# An Antibody Fv Against a Bosea Beta Sandwich Domain

An arginine in a surface loop, next to a histidine and a cysteine, marked the site examined here. The target was a glycosyl hydrolase family 30 beta sandwich domain-containing protein from Bosea, and the binder was an antibody Fv of 228 residues.

Target sequence: MLTGNGYLNLRDGSRTEVAYQFAADYDDHRAGYLLFDTAAFDDSSFCHRLTLDCDDGTCVVVVVMNHSDKHLAVTGRVLAPPVEVA

Starting Fv: VH: QVQLQESGAGLVKPSETLSLTCGVAGGSISGQYWSWIRQPPGKGLEWIGEIGFKGFAVYNPSLKSRVTISVDTSKSQFSLKLSSVTAADTAVYYCARVSFEDFDFDSFAYWGQGTLVTVSS VL: DIQMTQSPSILSASVGDRVTITCRASQSVYNLLAWYQQKPGKAPTLVIYDATKLQSGVPSRFSGTESGTEFTLTISSLQPDDFATYYCQQGFDDPLTFGQGTKLEIK

All structures and outcomes described here came from computational prediction of the interface, and none was measured. Residues are numbered sequentially along each chain, without an antibody numbering scheme.

In the starting model, the loop arginine, target Arg49, formed salt bridges with heavy-chain Glu50 and light-chain Asp94. Heavy-chain aromatic rings covered the target strand around Val63 and the helix around Ser44, while the light chain gathered around target Leu79.

## 1. Heavy-chain D106Y

With D106Y, the binder was predicted to rank above the starting design. In CDR-H3, heavy-chain Asp106 had formed a salt bridge with target Arg77. The tyrosine gave this up and only grazed target Arg49, while heavy-chain Tyr33 gained contact with target Val63. The acid may have cost more to strip of water than its ion pair repaid. This mutant became the current lead.

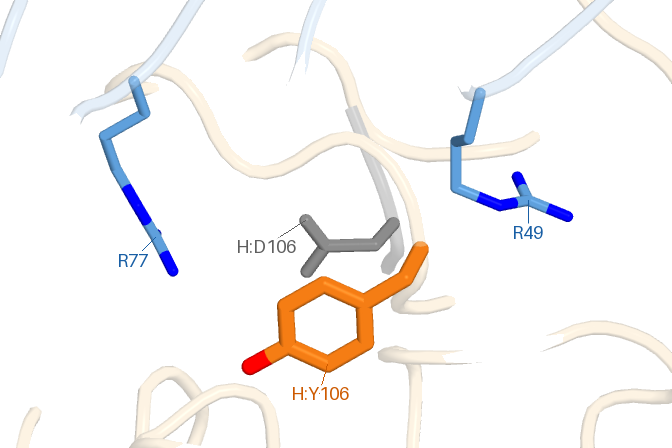
Heavy-chain D106Y near target Arg49 and Arg77, with the old side chain gray, the new one orange and target residues blue. In every panel, a dashed line is a polar contact in that particular model; some don't hold up in repeat predictions, and the text doesn't count them.

## 2. Light-chain D94T

Once D94T was in the sequence, predicted affinity was lower. Light-chain Asp94, in CDR-L3, had paired with target Arg11 and Arg49, whereas threonine merely brushed target His48 and Arg49. Losing charge complementarity was a plausible cause in this background, although packing also shifted around CDR-H3 and light-chain Leu32 drew away from target Leu79. The current lead stood.

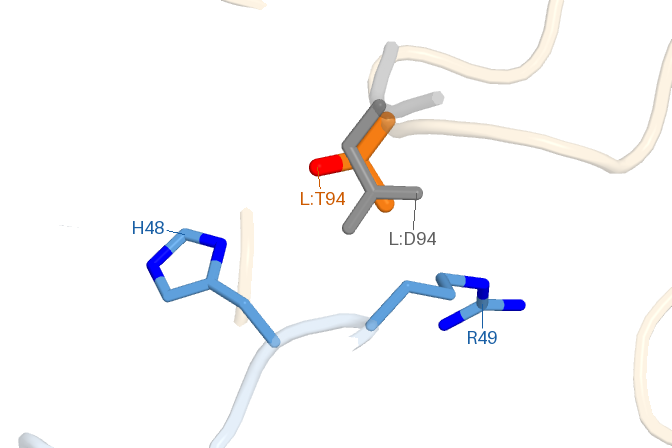
Light-chain D94T beside target His48 and Arg49, with the old binder overlaid on the new pose.

## 3. Heavy-chain D104G

All told, the D104G mutant was predicted to bind more strongly. Heavy-chain Asp104 had scarcely reached target Arg77, but glycine made a backbone hydrogen bond to it. Elsewhere in CDR-H3, Phe100 gained a backbone hydrogen bond to the same arginine and Glu101 engaged target Thr75.

Some contacts lapsed, including the salt bridge from heavy-chain Glu50 to target Arg49. Glycine's small size and flexibility probably let the loop settle against the target strand, outweighing those losses. The current lead now carried D104G and D106Y.

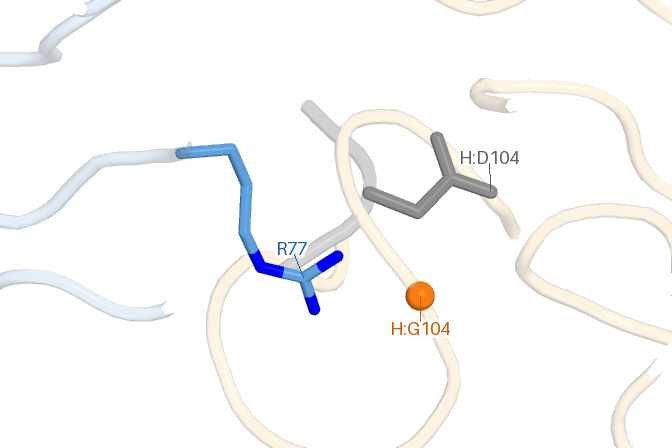
Heavy-chain D104G beside target Arg77.

## 4. Heavy-chain Y33F

Following Y33F, the complex showed essentially unchanged predicted binding. Heavy-chain Tyr33, in CDR-H1, had hydrogen-bonded to the backbone of target Val64 and rested against Met65. Phenylalanine lost the bond but lay against target Val63 and Met65, suggesting that the ring mattered more than the hydroxyl. The mutation was not kept.

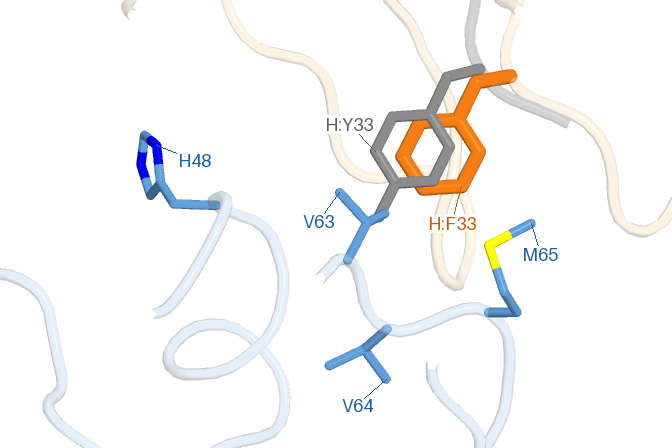
Heavy-chain Y33F with target His48, Val63, Val64 and Met65.

## 5. Heavy-chain V58Y

With V58Y, the binder was predicted to rank alongside the current lead. Valine and tyrosine at this CDR-H2 position both leaned on target His48. The larger side chain found no new partner, and valine was retained.

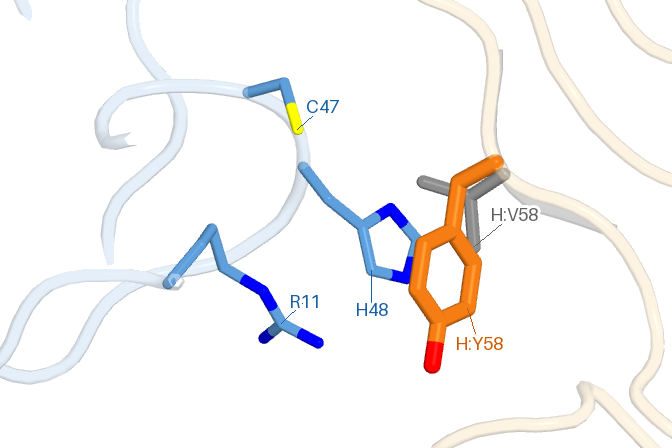
Heavy-chain V58Y with target Arg11, Cys47 and His48.

## 6. Heavy-chain F56Y

Once F56Y was in place, computed affinity was about the same. Either ring at this CDR-H2 position covered target Asp43, Ser44 and Cys47. That partly polar patch apparently accommodated a hydroxyl without rewarding it, and the current lead kept phenylalanine.

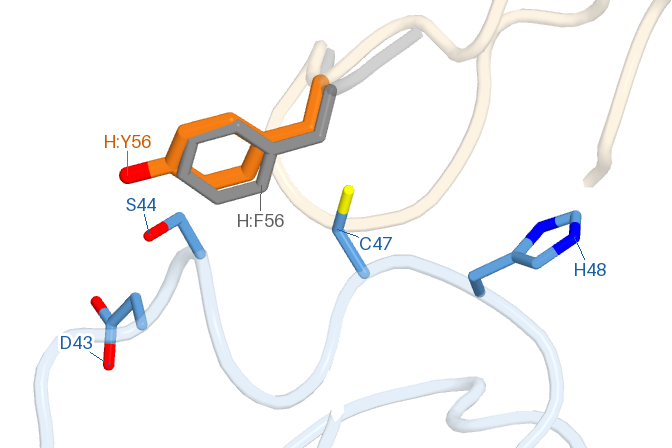
Heavy-chain F56Y with target Asp43, Ser44, Cys47 and His48.

## 7. Heavy-chain F56Y and light-chain F92L

Overall, the mutant combining F56Y and F92L bound much like the current lead in the prediction. Heavy-chain Tyr56 again preserved the contacts with target Asp43, Ser44 and Cys47. In CDR-L3, leucine kept the backbone hydrogen bond from light-chain Phe92 to target Arg49 but lost its contact with target Leu79, at no evident net cost. Neither mutation was carried forward.

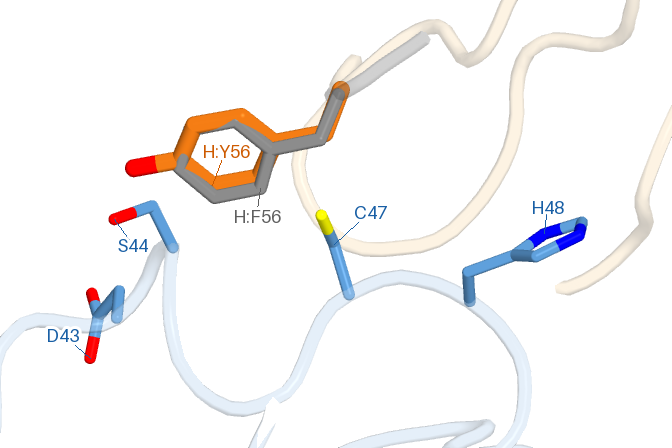
Heavy-chain F56Y in the double mutant, with target Asp43, Ser44, Cys47 and His48.

## 8. Heavy-chain A57Y and G104E

Following A57Y and G104E, predicted binding was severely impaired. In CDR-H2, heavy-chain Ala57 had made no steady contact, and tyrosine only skimmed target Cys47. Heavy-chain Glu104 lost glycine's backbone hydrogen bond to target Arg77. The corresponding bond from heavy-chain Phe100 also vanished, as did the salt bridge from heavy-chain Lys54 to target Asp43.

Contacts regained at target Arg49 and His29 did not compensate. The pattern partly reversed that of D104G, suggesting that an acidic side chain again disturbed the loop's fit, but a contribution from A57Y could not be excluded. Both mutations were dropped.

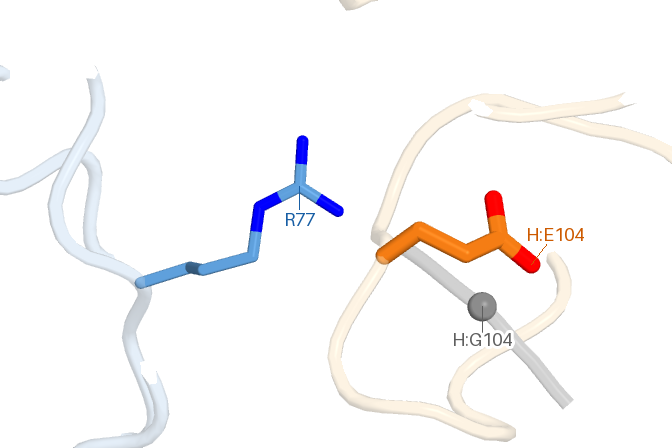
Heavy-chain G104E beside target Arg77.

## 9. Light-chain K53L

With K53L, the binder's predicted rank was level with the current lead. Light-chain Lys53, in CDR-L2, had made only glancing contact with target His29, and leucine had no steady partner. The position appeared peripheral, and lysine stayed.

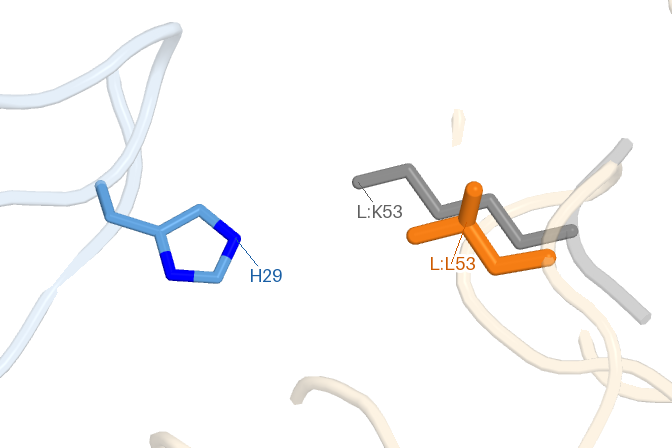
Light-chain K53L near target His29.

## 10. Heavy-chain K54Q

Once K54Q was introduced, modelled affinity hardly moved. Heavy-chain Lys54, in CDR-H2, had formed a salt bridge with target Asp43 and lain against His67, while glutamine touched both only lightly. The ion pair may have been worth little, as is common where water competes for the charges. The mutation was not adopted.

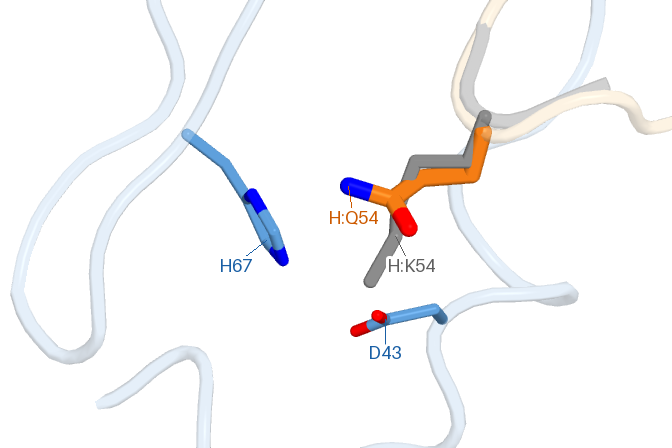
Heavy-chain K54Q with target Asp43 and His67.

## 11. Heavy-chain V58Q

On balance, the V58Q mutant was expected to bind no differently. Glutamine preserved valine's contact with target His48 and added a backbone hydrogen bond to it. Such a bond often just replaces one to water, which could explain why valine, tyrosine and glutamine fared alike. The current lead was unchanged.

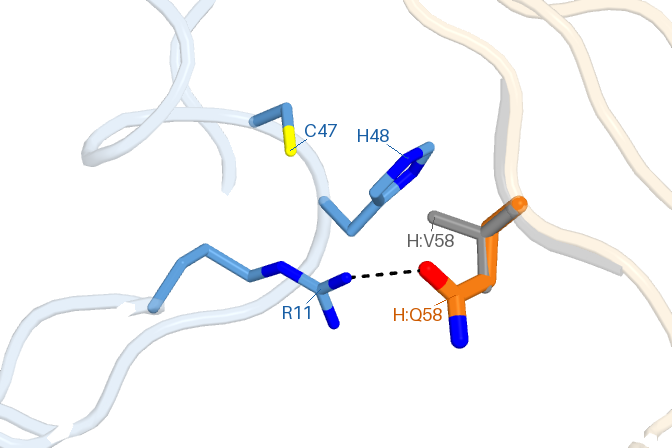
Heavy-chain V58Q with target Arg11, Cys47 and His48.

## 12. Heavy-chain Y106F and light-chain L32Q

Following Y106F and L32Q, computed binding remained much the same. In the current lead, heavy-chain Tyr106 had come to rest against target Arg49 and Val63, and phenylalanine did likewise without the hydroxyl. In CDR-L1, glutamine stayed at the fringe of target Arg77 and Leu79, as light-chain Leu32 had. The conserved contacts fitted the outcome, and neither mutation was kept.

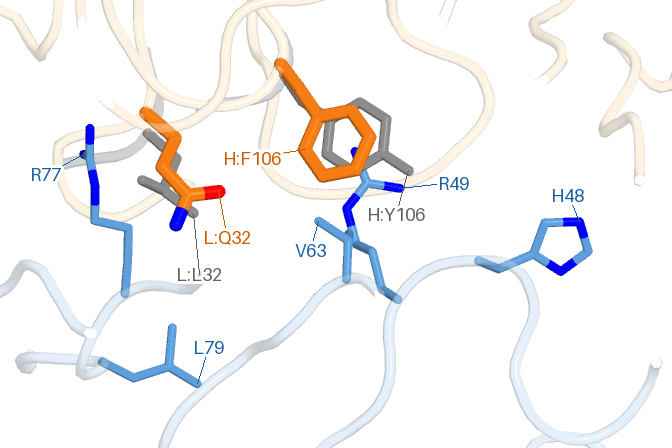
Heavy-chain Y106F and light-chain L32Q with target Arg49, Val63, Arg77 and Leu79.

## 13. Light-chain F92L

With F92L alone, the binder was predicted to rank beside the current lead. This time leucine kept phenylalanine's contact with target Leu79 and lost the backbone hydrogen bond to target Arg49, the reverse of mutant 7. Neither interaction seemed decisive by itself. Light-chain Phe92 was retained.

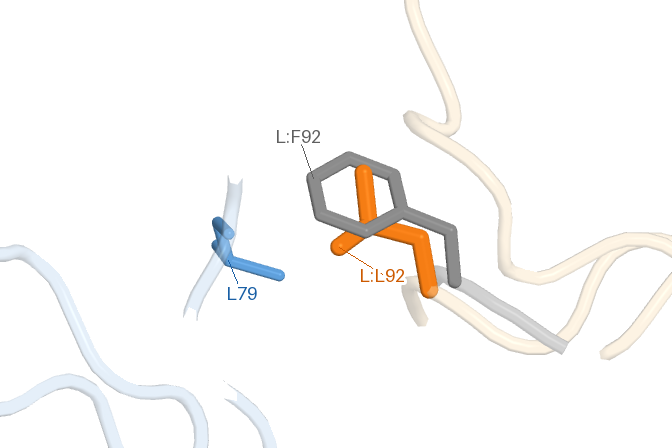
Light-chain F92L beside target Leu79.

## 14. Light-chain Y30F

Once Y30F was in the sequence, predicted affinity held steady. Both rings at this CDR-L1 position lay against target Leu79, whose nonpolar side chain offered a hydroxyl no partner. The current lead kept its tyrosine.

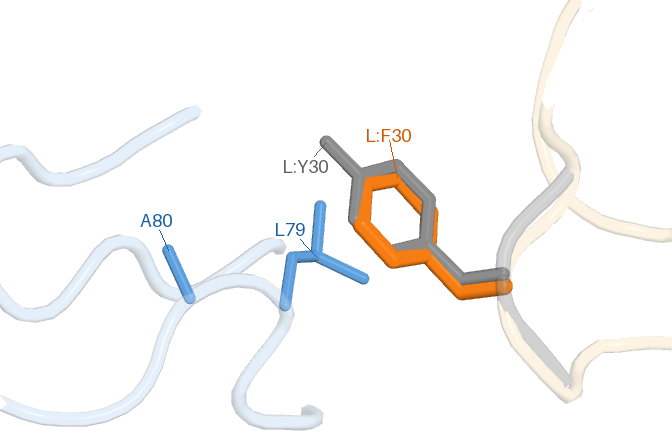
Light-chain Y30F with target Leu79 and Ala80.

## 15. Light-chain L32V

All told, the L32V mutant was predicted to bind more weakly. Valine lost the marginal contacts of light-chain Leu32 with target Arg77 and Leu79, although heavy-chain Tyr106 gained a hydrogen bond to target Arg49. These small changes did not readily explain the decline. Since glutamine had been tolerated in mutant 12, valine's shorter reach or beta branching may have been responsible. Leucine stayed.

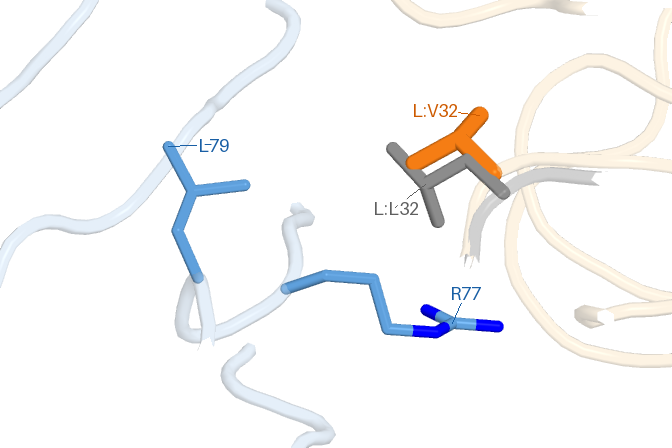
Light-chain L32V near target Arg77 and Leu79.

## 16. Heavy-chain Y106G and light-chain D94T

Following Y106G and D94T, the complex showed improved predicted binding. Heavy-chain Gly106 surrendered the ring's packing against target Arg49 and Val63, keeping only a faint contact with the arginine. Light-chain Thr94 lay against that arginine in place of the former salt bridge.

Meanwhile, heavy-chain Glu50 recovered its salt bridge to target Arg49, heavy-chain Phe100 moved against the same residue, and heavy-chain Val58 reached target Cys47. Backbone hydrogen bonds were lost from heavy-chain Phe100 to target Arg77 and from light-chain Phe92 to target Arg49.

Removing the ring may have let the arginine change acidic partners, making light-chain Asp94 dispensable. However, Y106G was never tested alone, and heavy-chain D104G had also arrived since D94T fared poorly in mutant 2. The gain could be assigned only to the pair, and both mutations entered the current lead.

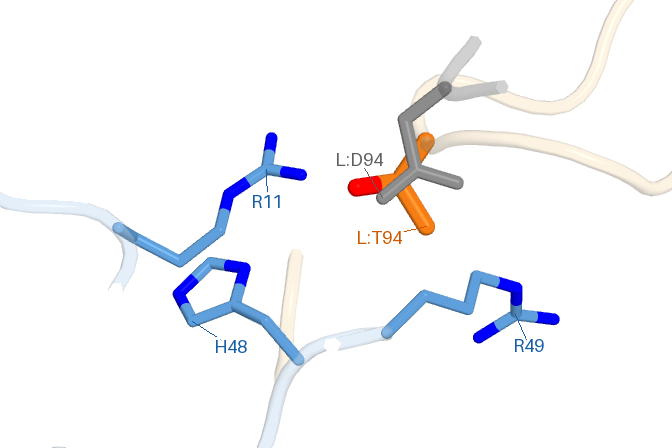
Light-chain D94T with target Arg11, His48 and Arg49.

## 17. Heavy-chain F105I and light-chain F92M

With F105I and F92M, the binder was predicted to rank far below the current lead. Heavy-chain Phe105, in CDR-H3, had covered target Val61, Gly76 and Arg77, while light-chain Phe92 had spanned target Val61 and Leu79. Isoleucine traded target Val61 for Arg49, and methionine held only Leu79.

Heavy-chain Gly104 also lost its backbone hydrogen bond to target Arg77, amid other packing shifts. Uncovering the valine and loosening the loop probably explained the fall, though neither mutation could be blamed separately. Both were discarded.

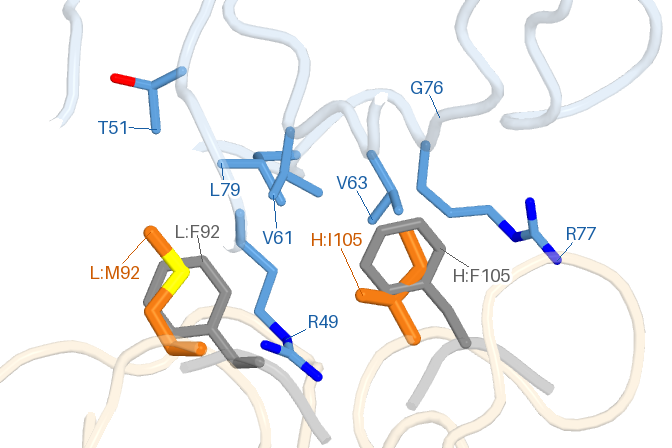
Heavy-chain F105I and light-chain F92M with target Arg49, Val61, Gly76, Arg77 and Leu79.

## The resulting design and the preferences of the site

Mutant 16 was the best design overall, with predicted binding far better than that of the start and a confidently modelled interface. It differed from the start by heavy-chain D104G and D106G and light-chain D94T.

Final Fv: VH: QVQLQESGAGLVKPSETLSLTCGVAGGSISGQYWSWIRQPPGKGLEWIGEIGFKGFAVYNPSLKSRVTISVDTSKSQFSLKLSSVTAADTAVYYCARVSFEDFGFGSFAYWGQGTLVTVSS VL: DIQMTQSPSILSASVGDRVTITCRASQSVYNLLAWYQQKPGKAPTLVIYDATKLQSGVPSRFSGTESGTEFTLTISSLQPDDFATYYCQQGFDTPLTFGQGTKLEIK

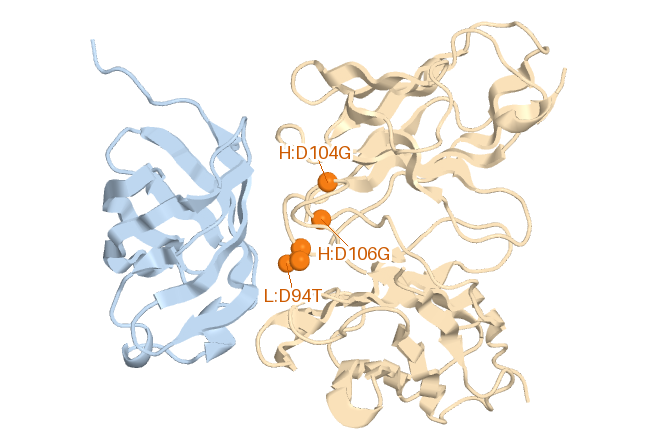
The whole final complex, with the target pale blue, the binder pale orange and the side chains that differ from the start as orange spheres.

The predictions favored a CDR-H3 that met target Arg77 with its backbone, with glycine at heavy-chain 104 and an uncharged residue at heavy-chain 106. Designs with acids at those positions ranked lower despite the nearby arginines. In the best model, countercharge came instead from heavy-chain Glu50 for target Arg49, light-chain Asp50 for target Arg77 and light-chain Asp93 for target Arg11. Threonine at light-chain 94 was favored only in the company of both heavy-chain glycines.

The preferred models also covered the site with rings. Heavy-chain Phe53 and Phe100, never varied, lay over the target strand around Val63 and Val64, while heavy-chain Phe105 and light-chain Phe92 shared target Val61. Phenylalanine and tyrosine served equally at heavy-chain 33 and 56 and light-chain 30, and the substitutions at heavy-chain 54 and 58 and light-chain 53 made little difference. The predictions argued against valine at light-chain 32, against glutamate at heavy-chain 104 combined with tyrosine at 57, and against removing both rings from target Val61 at once.